The target was a bacterial protein containing a DUF433 domain. Its binding site spanned several helices, their neighboring loops and a short stretch of strand, with many positively charged side chains set among hydrophobic ones.

Target sequence: MSAVTYAHIEPDEQGRPIVSGTRFKVRLIAQDHVAHGRDAEEIRRHHPGLTLGQIHSALAYYYDHKDEMDRDLEERHRRVDRLRAESASEESPGRRRLRERGLIP

Starting design, a minibinder of 65 residues: QSEREYEWRVLFEALGDKIEKSGKPLTKAQKKLVEMMAKYISEGDFDKADEEIDPDKLIAYIFKQ

Backbone model:
Amino acid sequence: MSAVTYAHIEPDEQGRPIVSGTRFKVRLIAQDHVAHGRDAEEIRRHHPGLTLGQIHSALAYYYDHKDEMDRDLEERHRRVDRLRAESASEESPGRRRLRERGLIP
Amino acid sequence: QSEREYEWRVLFEALGDKIEKSGKPLTKAQKKLVEMMAKYISEGDFDKADEEIDPDKLIAYIFKQ
């Protein structure tokens, strides 16, 4: 049983921290903060459905679990970059067919 | 314009590439997923994309075959 709880934060079914009563992951708030240097007011402007209380609790959670969450963010970034590298040197065959038929620019 | 837009565009292209390489027609579920991703990406609604599509499950779904 965890000895620490956070207002507005609860685990989802996989144990990932989310904003209570929503499906909004703490990871997304952390990503905005870490990757873009956004403070809580700027995060709220980009996510007007969140309150400052929710955002500050998510940031508190992030800083209390910083090493773990930073590793998770970095692993996700590496995974996405690998996917792009494996597929990205040219337009996929499926997209080419759609363009050739005039269904996309 | 963000790290989140980049991630979702990469995932969308990876899904399309994987389906094409399979050589099989889209299942009904795959068509619905592609349409939903395309909709949210074009609208820039990455919060809704993340909430409804869960990218961790999408990655697992893509590479399960």

At the start, the binder's first helix lay along target V80, L83 and R84, and its third helix faced the target segment from R23 to L28. The loop that followed and the fourth helix reached target R16, R76 and L83. All the structures and outcomes described here came from computational prediction and scoring of the interface, and none was measured. Each step made one or more replacements in the reference, the best design up to that point, and was compared with it.

The first step combined S2N and D47V and scored far below the reference. Binder S2, in a loop, had no lasting contact with the target, whereas D47 in the third helix rested against target F24 and hydrogen-bonded to H47. The variant could not be placed on the target with confidence. A valine side chain cannot accept a hydrogen bond, which made D47V the likelier cause, although the replacements were not separated.

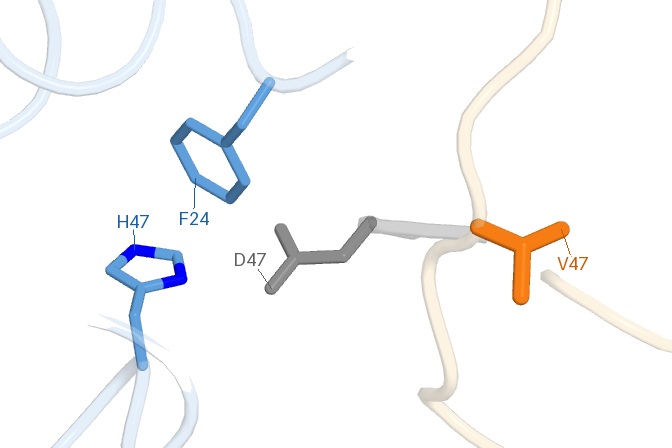
D47V near target F24 and H47, with the variant laid onto the earlier pose, the old side chain in gray, the new one in orange and target residues in blue. Dashes in these pictures mark polar contacts in a single prediction; the text follows the consensus of the predictions, so the two can differ.

Y6R with P55K gave a poorer predicted binder. Binder Y6, in the first helix, had lain against target V80 and R84 and hydrogen-bonded to D81. Binder P55, at the start of the fourth helix, only grazed target K25, R27 and R76. No reliable complex emerged, but both replacements put positive charge near basic target residues, so repulsion was a plausible explanation, as was loss of the aromatic ring.

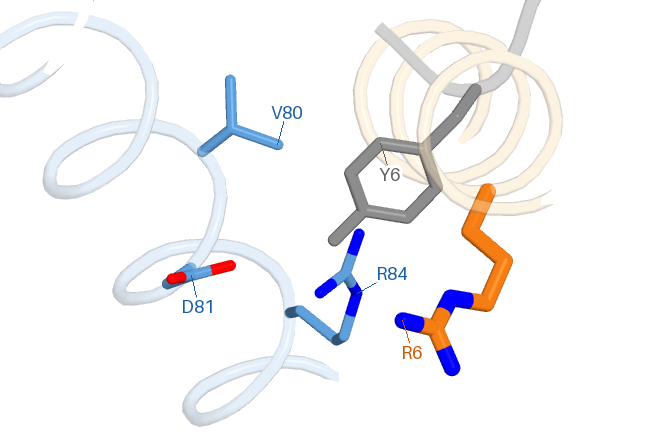
Binder Y6R with target V80, D81 and R84.

Introducing L11W and D54W produced a large predicted loss. Binder L11, in the first helix, had made marginal contact with target L83, and loop residue D54 had formed a salt bridge with target R16. The variant's position was uncertain. Tryptophan could not have kept that charge pairing, and its bulk may have been hard to accommodate at either site.

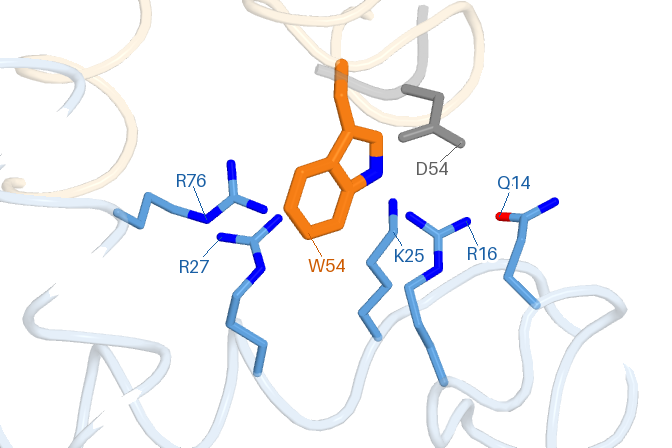
D54W laid onto the earlier pose, among target Q14, R16, K25, R27 and R76.

The set Y6E, V10Y, E20L and K57S was disfavored by the calculation. In the binder's first helix, Y6 and V10 had together covered target V80, L83 and R84, while E20 touched target P93. Binder K57, in the fourth helix, scarcely reached target Q14. The new contacts could not be trusted, but glutamate near target D81 could have been repelled, and tyrosine could have crowded the space that valine had filled.

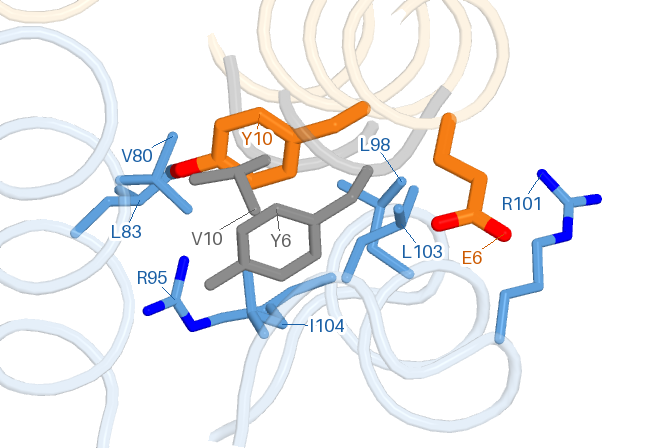
V10Y and Y6E, shown with target residues including V80, L83, R95 and L98.

L11W was next paired with D54Q, and the result scored far below the reference. Again there was no dependable model of the complex. Glutamine is polar and smaller than tryptophan, but it too lacks the charge that binder D54 offered target R16. That suggested a need for an acid in this loop, though both variants also carried L11W, which could itself have accounted for the losses.

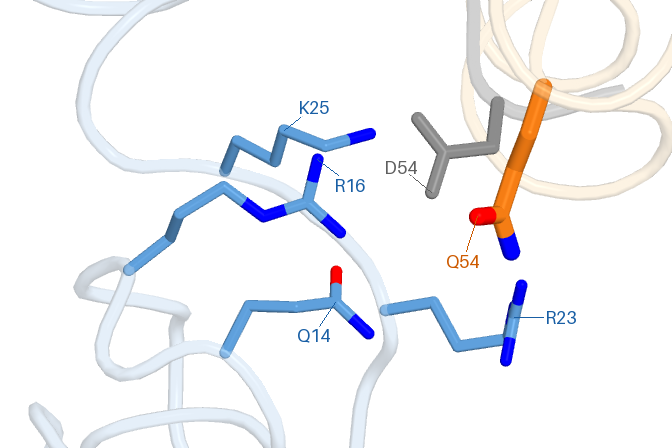
D54Q laid onto the earlier pose, beside target Q14, R16, R23 and K25.

The single replacement E51M brought a large predicted gain and became the reference. In the binder's third helix, glutamate had leaned on target R23 without forming a salt bridge. Methionine kept that contact and also reached target F24, while elsewhere binder E13 gained a hydrogen bond to target S92. A flexible, nonpolar side chain can settle against both an aromatic ring and the hydrocarbon stem of arginine, which may have been the benefit here.

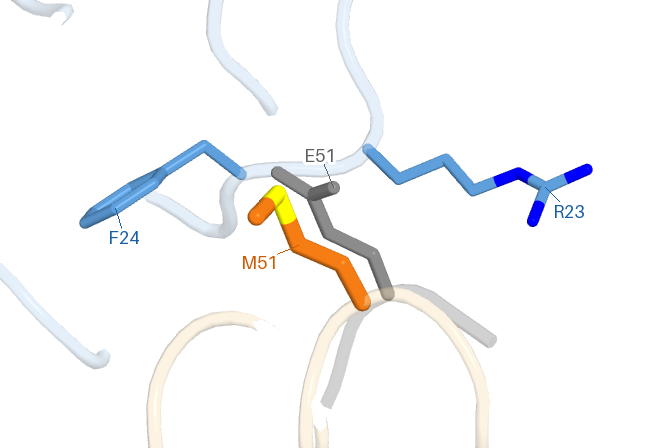
Binder E51M with target R23 and F24.

L11A together with E35K was computed to be strongly unfavorable. Binder L11 had only brushed target L83, as had E35, in the second helix, target L103. Such slight contacts did not explain why the variant lacked a well-defined binding position. Shortening the leucine might have disturbed the binder's own packing, but the charge reversal could also have contributed.

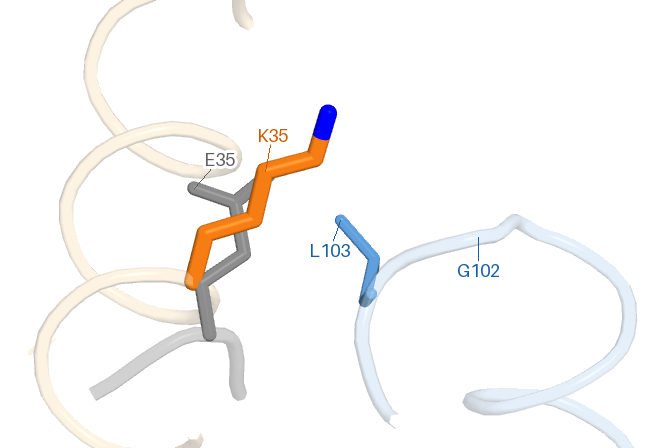
Binder E35K near target G102 and L103.

With E13D and P55A, the design scored about level with the reference, which was retained. Binder E13, in the first helix, had made a salt bridge with target R95 and a hydrogen bond to S92, whereas the shorter aspartate just grazed target S87. Alanine at binder position 55 stayed at the edge of target R76. Binder D17 and E20 also lost contacts around target S92 to R97, while binder E3 gained one with target Q31. Either those outlying contacts mattered little, or the changes offset each other.

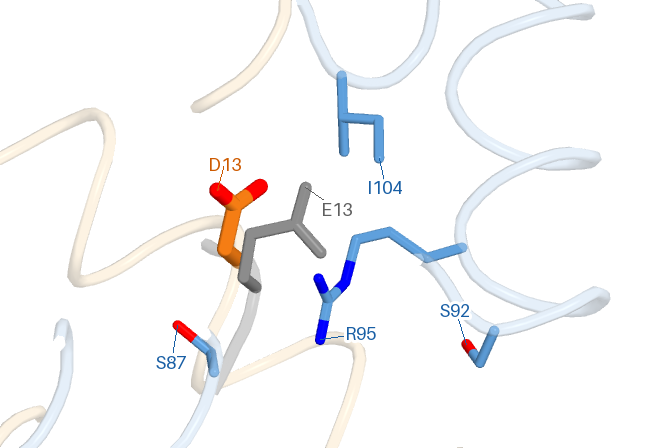
Binder E13D with target S87, S92, R95 and I104.

D47L, made alone, yielded a much poorer predicted binder. Leucine might have seemed a good partner for target F24, but it could not reproduce the aspartate's hydrogen bond to target H47, and no convincing complex was predicted. Together with the earlier valine variant, this suggested that binder position 47 needed its polar, charged end more than extra hydrophobic surface.

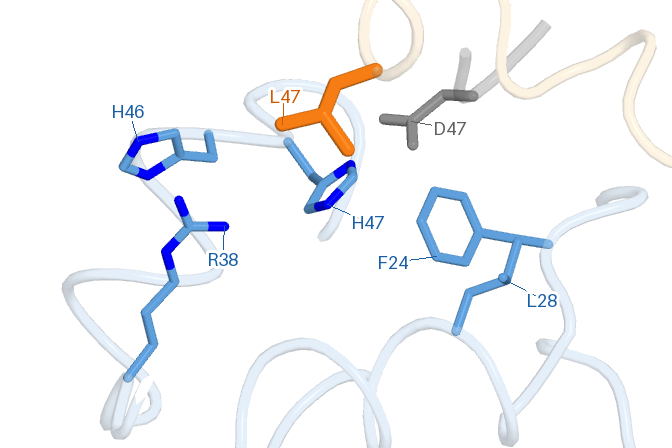
Binder D47L among target F24, L28, R38, H46 and H47.

The calculation strongly disfavored the combination of R4Y, E20I, D50W and K57T. In the reference, binder R4 touched target Q31, and binder K57 lay just within reach of target Q14. Binder E20 paired with target R97 and hydrogen-bonded to the backbone of target G94, while binder D50, in the third helix, paired with target K25 and sat against L28. Removing these acids from a basic surface was a likely cost, but the variant's placement was unresolved and no single replacement could be blamed.

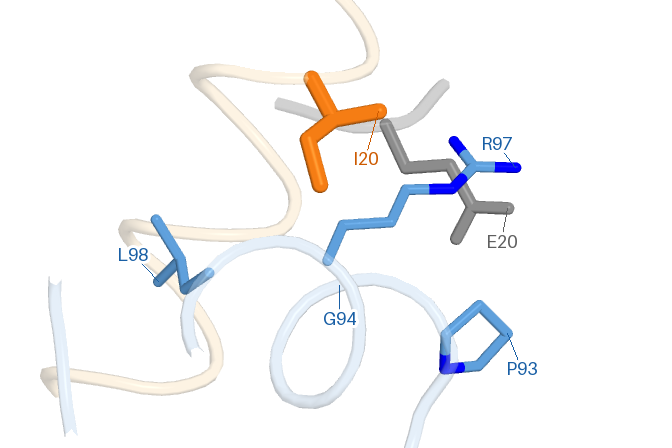
Binder E20I beside target P93, G94, R97 and L98.

P55S scored above the reference and was carried forward. Where proline had only skirted target K25 and R76, serine hydrogen-bonded to R76. Binder E7 also came against that arginine, although binder D50 lost its salt bridge with target K25. A small hydroxyl-bearing side chain seemed to suit this basic neighborhood, since alanine offered no such bond and lysine brought a like charge, though each of those had been tried only alongside another replacement.

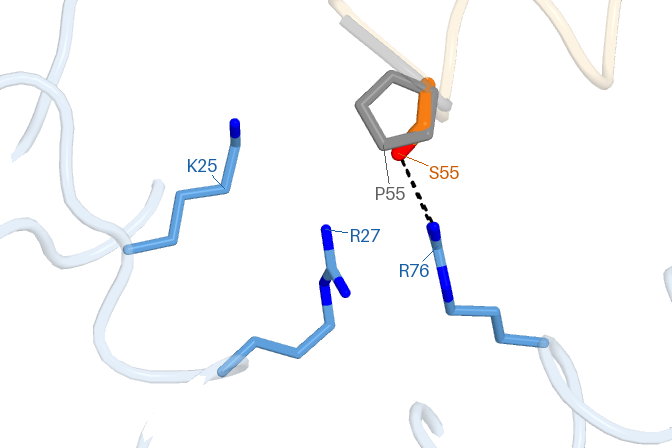
Binder P55S with target K25, R27 and R76.

K18H and F63E were computed to be favorable together, and both entered the reference. Binder position 18, in the first helix, had no persistent target contact before or after. In the fourth helix, F63 had lain across target R79, R82 and L83, and glutamate exchanged this packing for a salt bridge with R79. Binder E3 and A14 lost their packing against target Q31 and L83, respectively. The new charge pair was the most visible explanation, but an effect of K18H within the binder could not be excluded.

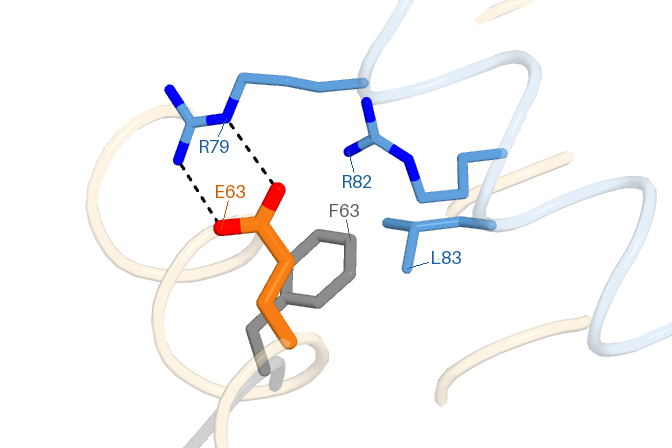
Binder F63E with target R79, R82 and L83.

A large predicted loss followed from D50T. Threonine still touched target L28 but gave up the salt bridge that the aspartate made, in this reference, with target R27. Among other shifts, binder D47 lost contact with target F24, binder E7 no longer lay against target R76, and binder R4 came near the like charge of target R38. The acid at position 50 therefore appeared to help seat the binder as a whole.

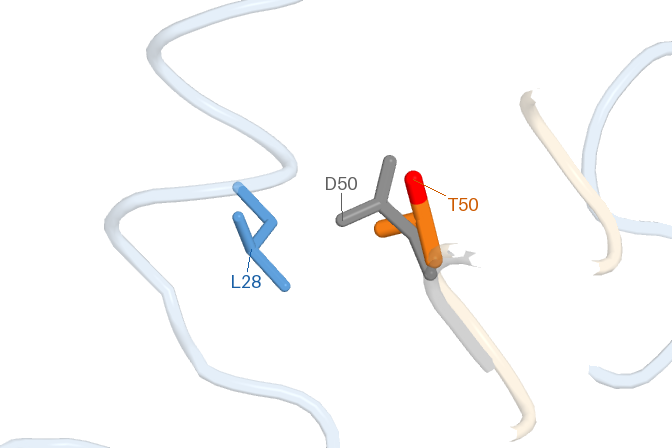
D50T beside target L28, with the old binder laid onto the new pose.

The step comprising E3V, R4Q, D17N and M51E gave a better predicted binder, which became the reference. In the first helix, V3 kept a backbone hydrogen bond to target H36 and traded the glutamate's bond to target H77 for packing against Q31. Binder Q4 stayed on target L28 without arginine's charge. Binder N17 hydrogen-bonded to both the backbone and the side chain of target S87, which aspartate had merely touched. Restoring binder E51 kept the contacts with target R23 but gave up F24, and binder Y6 and E7 lost their links to target V80 and Q31, respectively. Because methionine had been strongly favored on its own, the first-helix replacements may have outweighed a cost at position 51, but their contributions were not isolated.

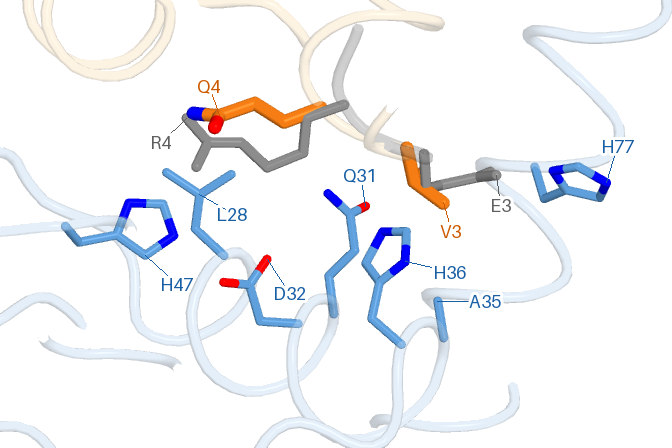
E3V and R4Q, shown with target residues including L28, Q31, H36 and H77.

V3I made no appreciable difference to the prediction, so valine stayed. Isoleucine preserved the contact with target Q31 and the backbone hydrogen bond to H36, and added packing against target A35, H36 and H77. Touching more of the target brought no evident advantage, perhaps because this end of the helix lay at the rim of the interface.

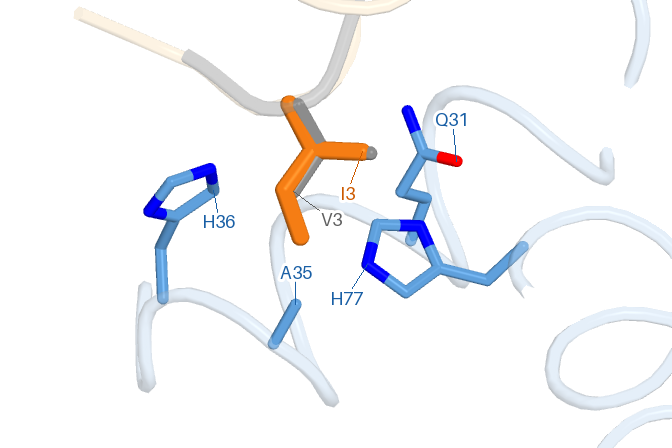
Binder V3I among target Q31, A35, H36 and H77.

I59Y with E63H scored below the reference and was set aside. In the binder's fourth helix, I59 had rested on target R76 and R79, whereas tyrosine lay against R79 and L83. Histidine at binder position 63 also met target L83, but the salt bridge with R79 was gone, as was a hydrogen bond from binder S55 to target R27. Binder Y6, A14 and D50 picked up contacts, which apparently did not make up for those lost with the target's arginines.

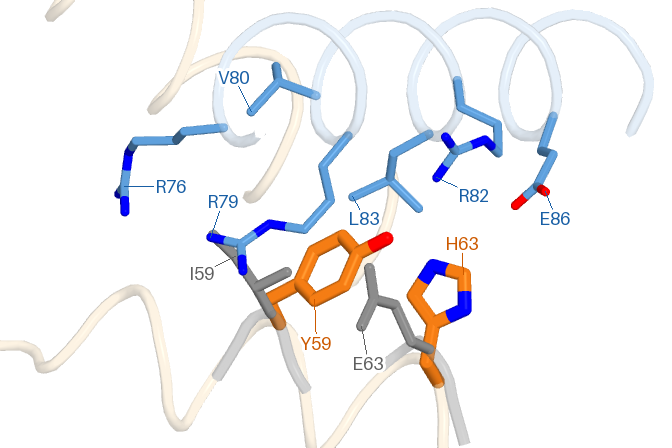
I59Y and E63H with target R76, R79, V80, R82, L83 and E86.

The best design overall was the one produced by E3V, R4Q, D17N and M51E. It scored far above the starting design, and its interface was predicted with confidence. With position 51 back to glutamate, it differed from the start by E3V, R4Q, D17N, K18H, P55S and F63E.

Final sequence: QSVQEYEWRVLFEALGNHIEKSGKPLTKAQKKLVEMMAKYISEGDFDKADEEIDSDKLIAYIEKQ

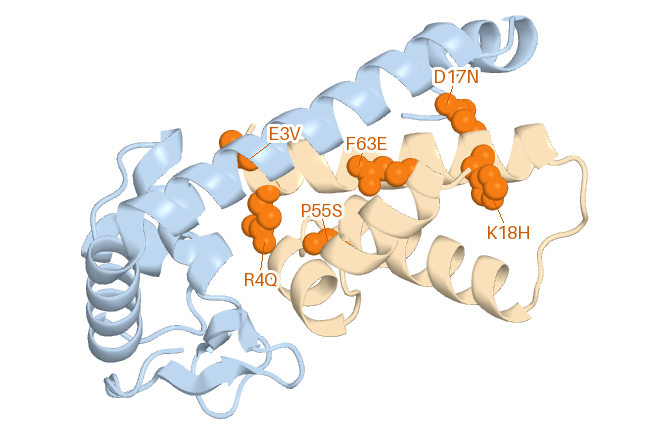
The whole final complex, with the target in pale blue, the binder in pale orange and the side chains that differ from the start as orange spheres.

Above all, the predictions favored a binder that met this target's basic surface with acidic and small polar side chains. Single replacements gave the clearest support to binder D47 against target H47 and F24, binder D50 against target R27, and binder S55 hydrogen-bonding to target R76 and R27. In the best design, binder D54 and D56 also paired with target R16, E7 and D56 with target R76, and E63 with target R79, although none of these was tested alone.

Around those charges, the favored arrangement placed binder Y6, V10 and I62 on the target helix bearing V80, L83 and R84, with binder I59 against target R76 and R79. Valine or isoleucine served about equally at binder position 3, and neutral amides fitted positions 4 and 17. Methionine at position 51, reaching target F24, was strongly favored in isolation, even though the best design did without it. The calculation argued against hydrophobic replacements at binder position 47 and against removing the acid at 50. Less certainly, because the replacements came in groups, it disfavored losing the acid at 54 or 63, adding positive charge at 6 or 55, enlarging 10 or 59, and replacing L11.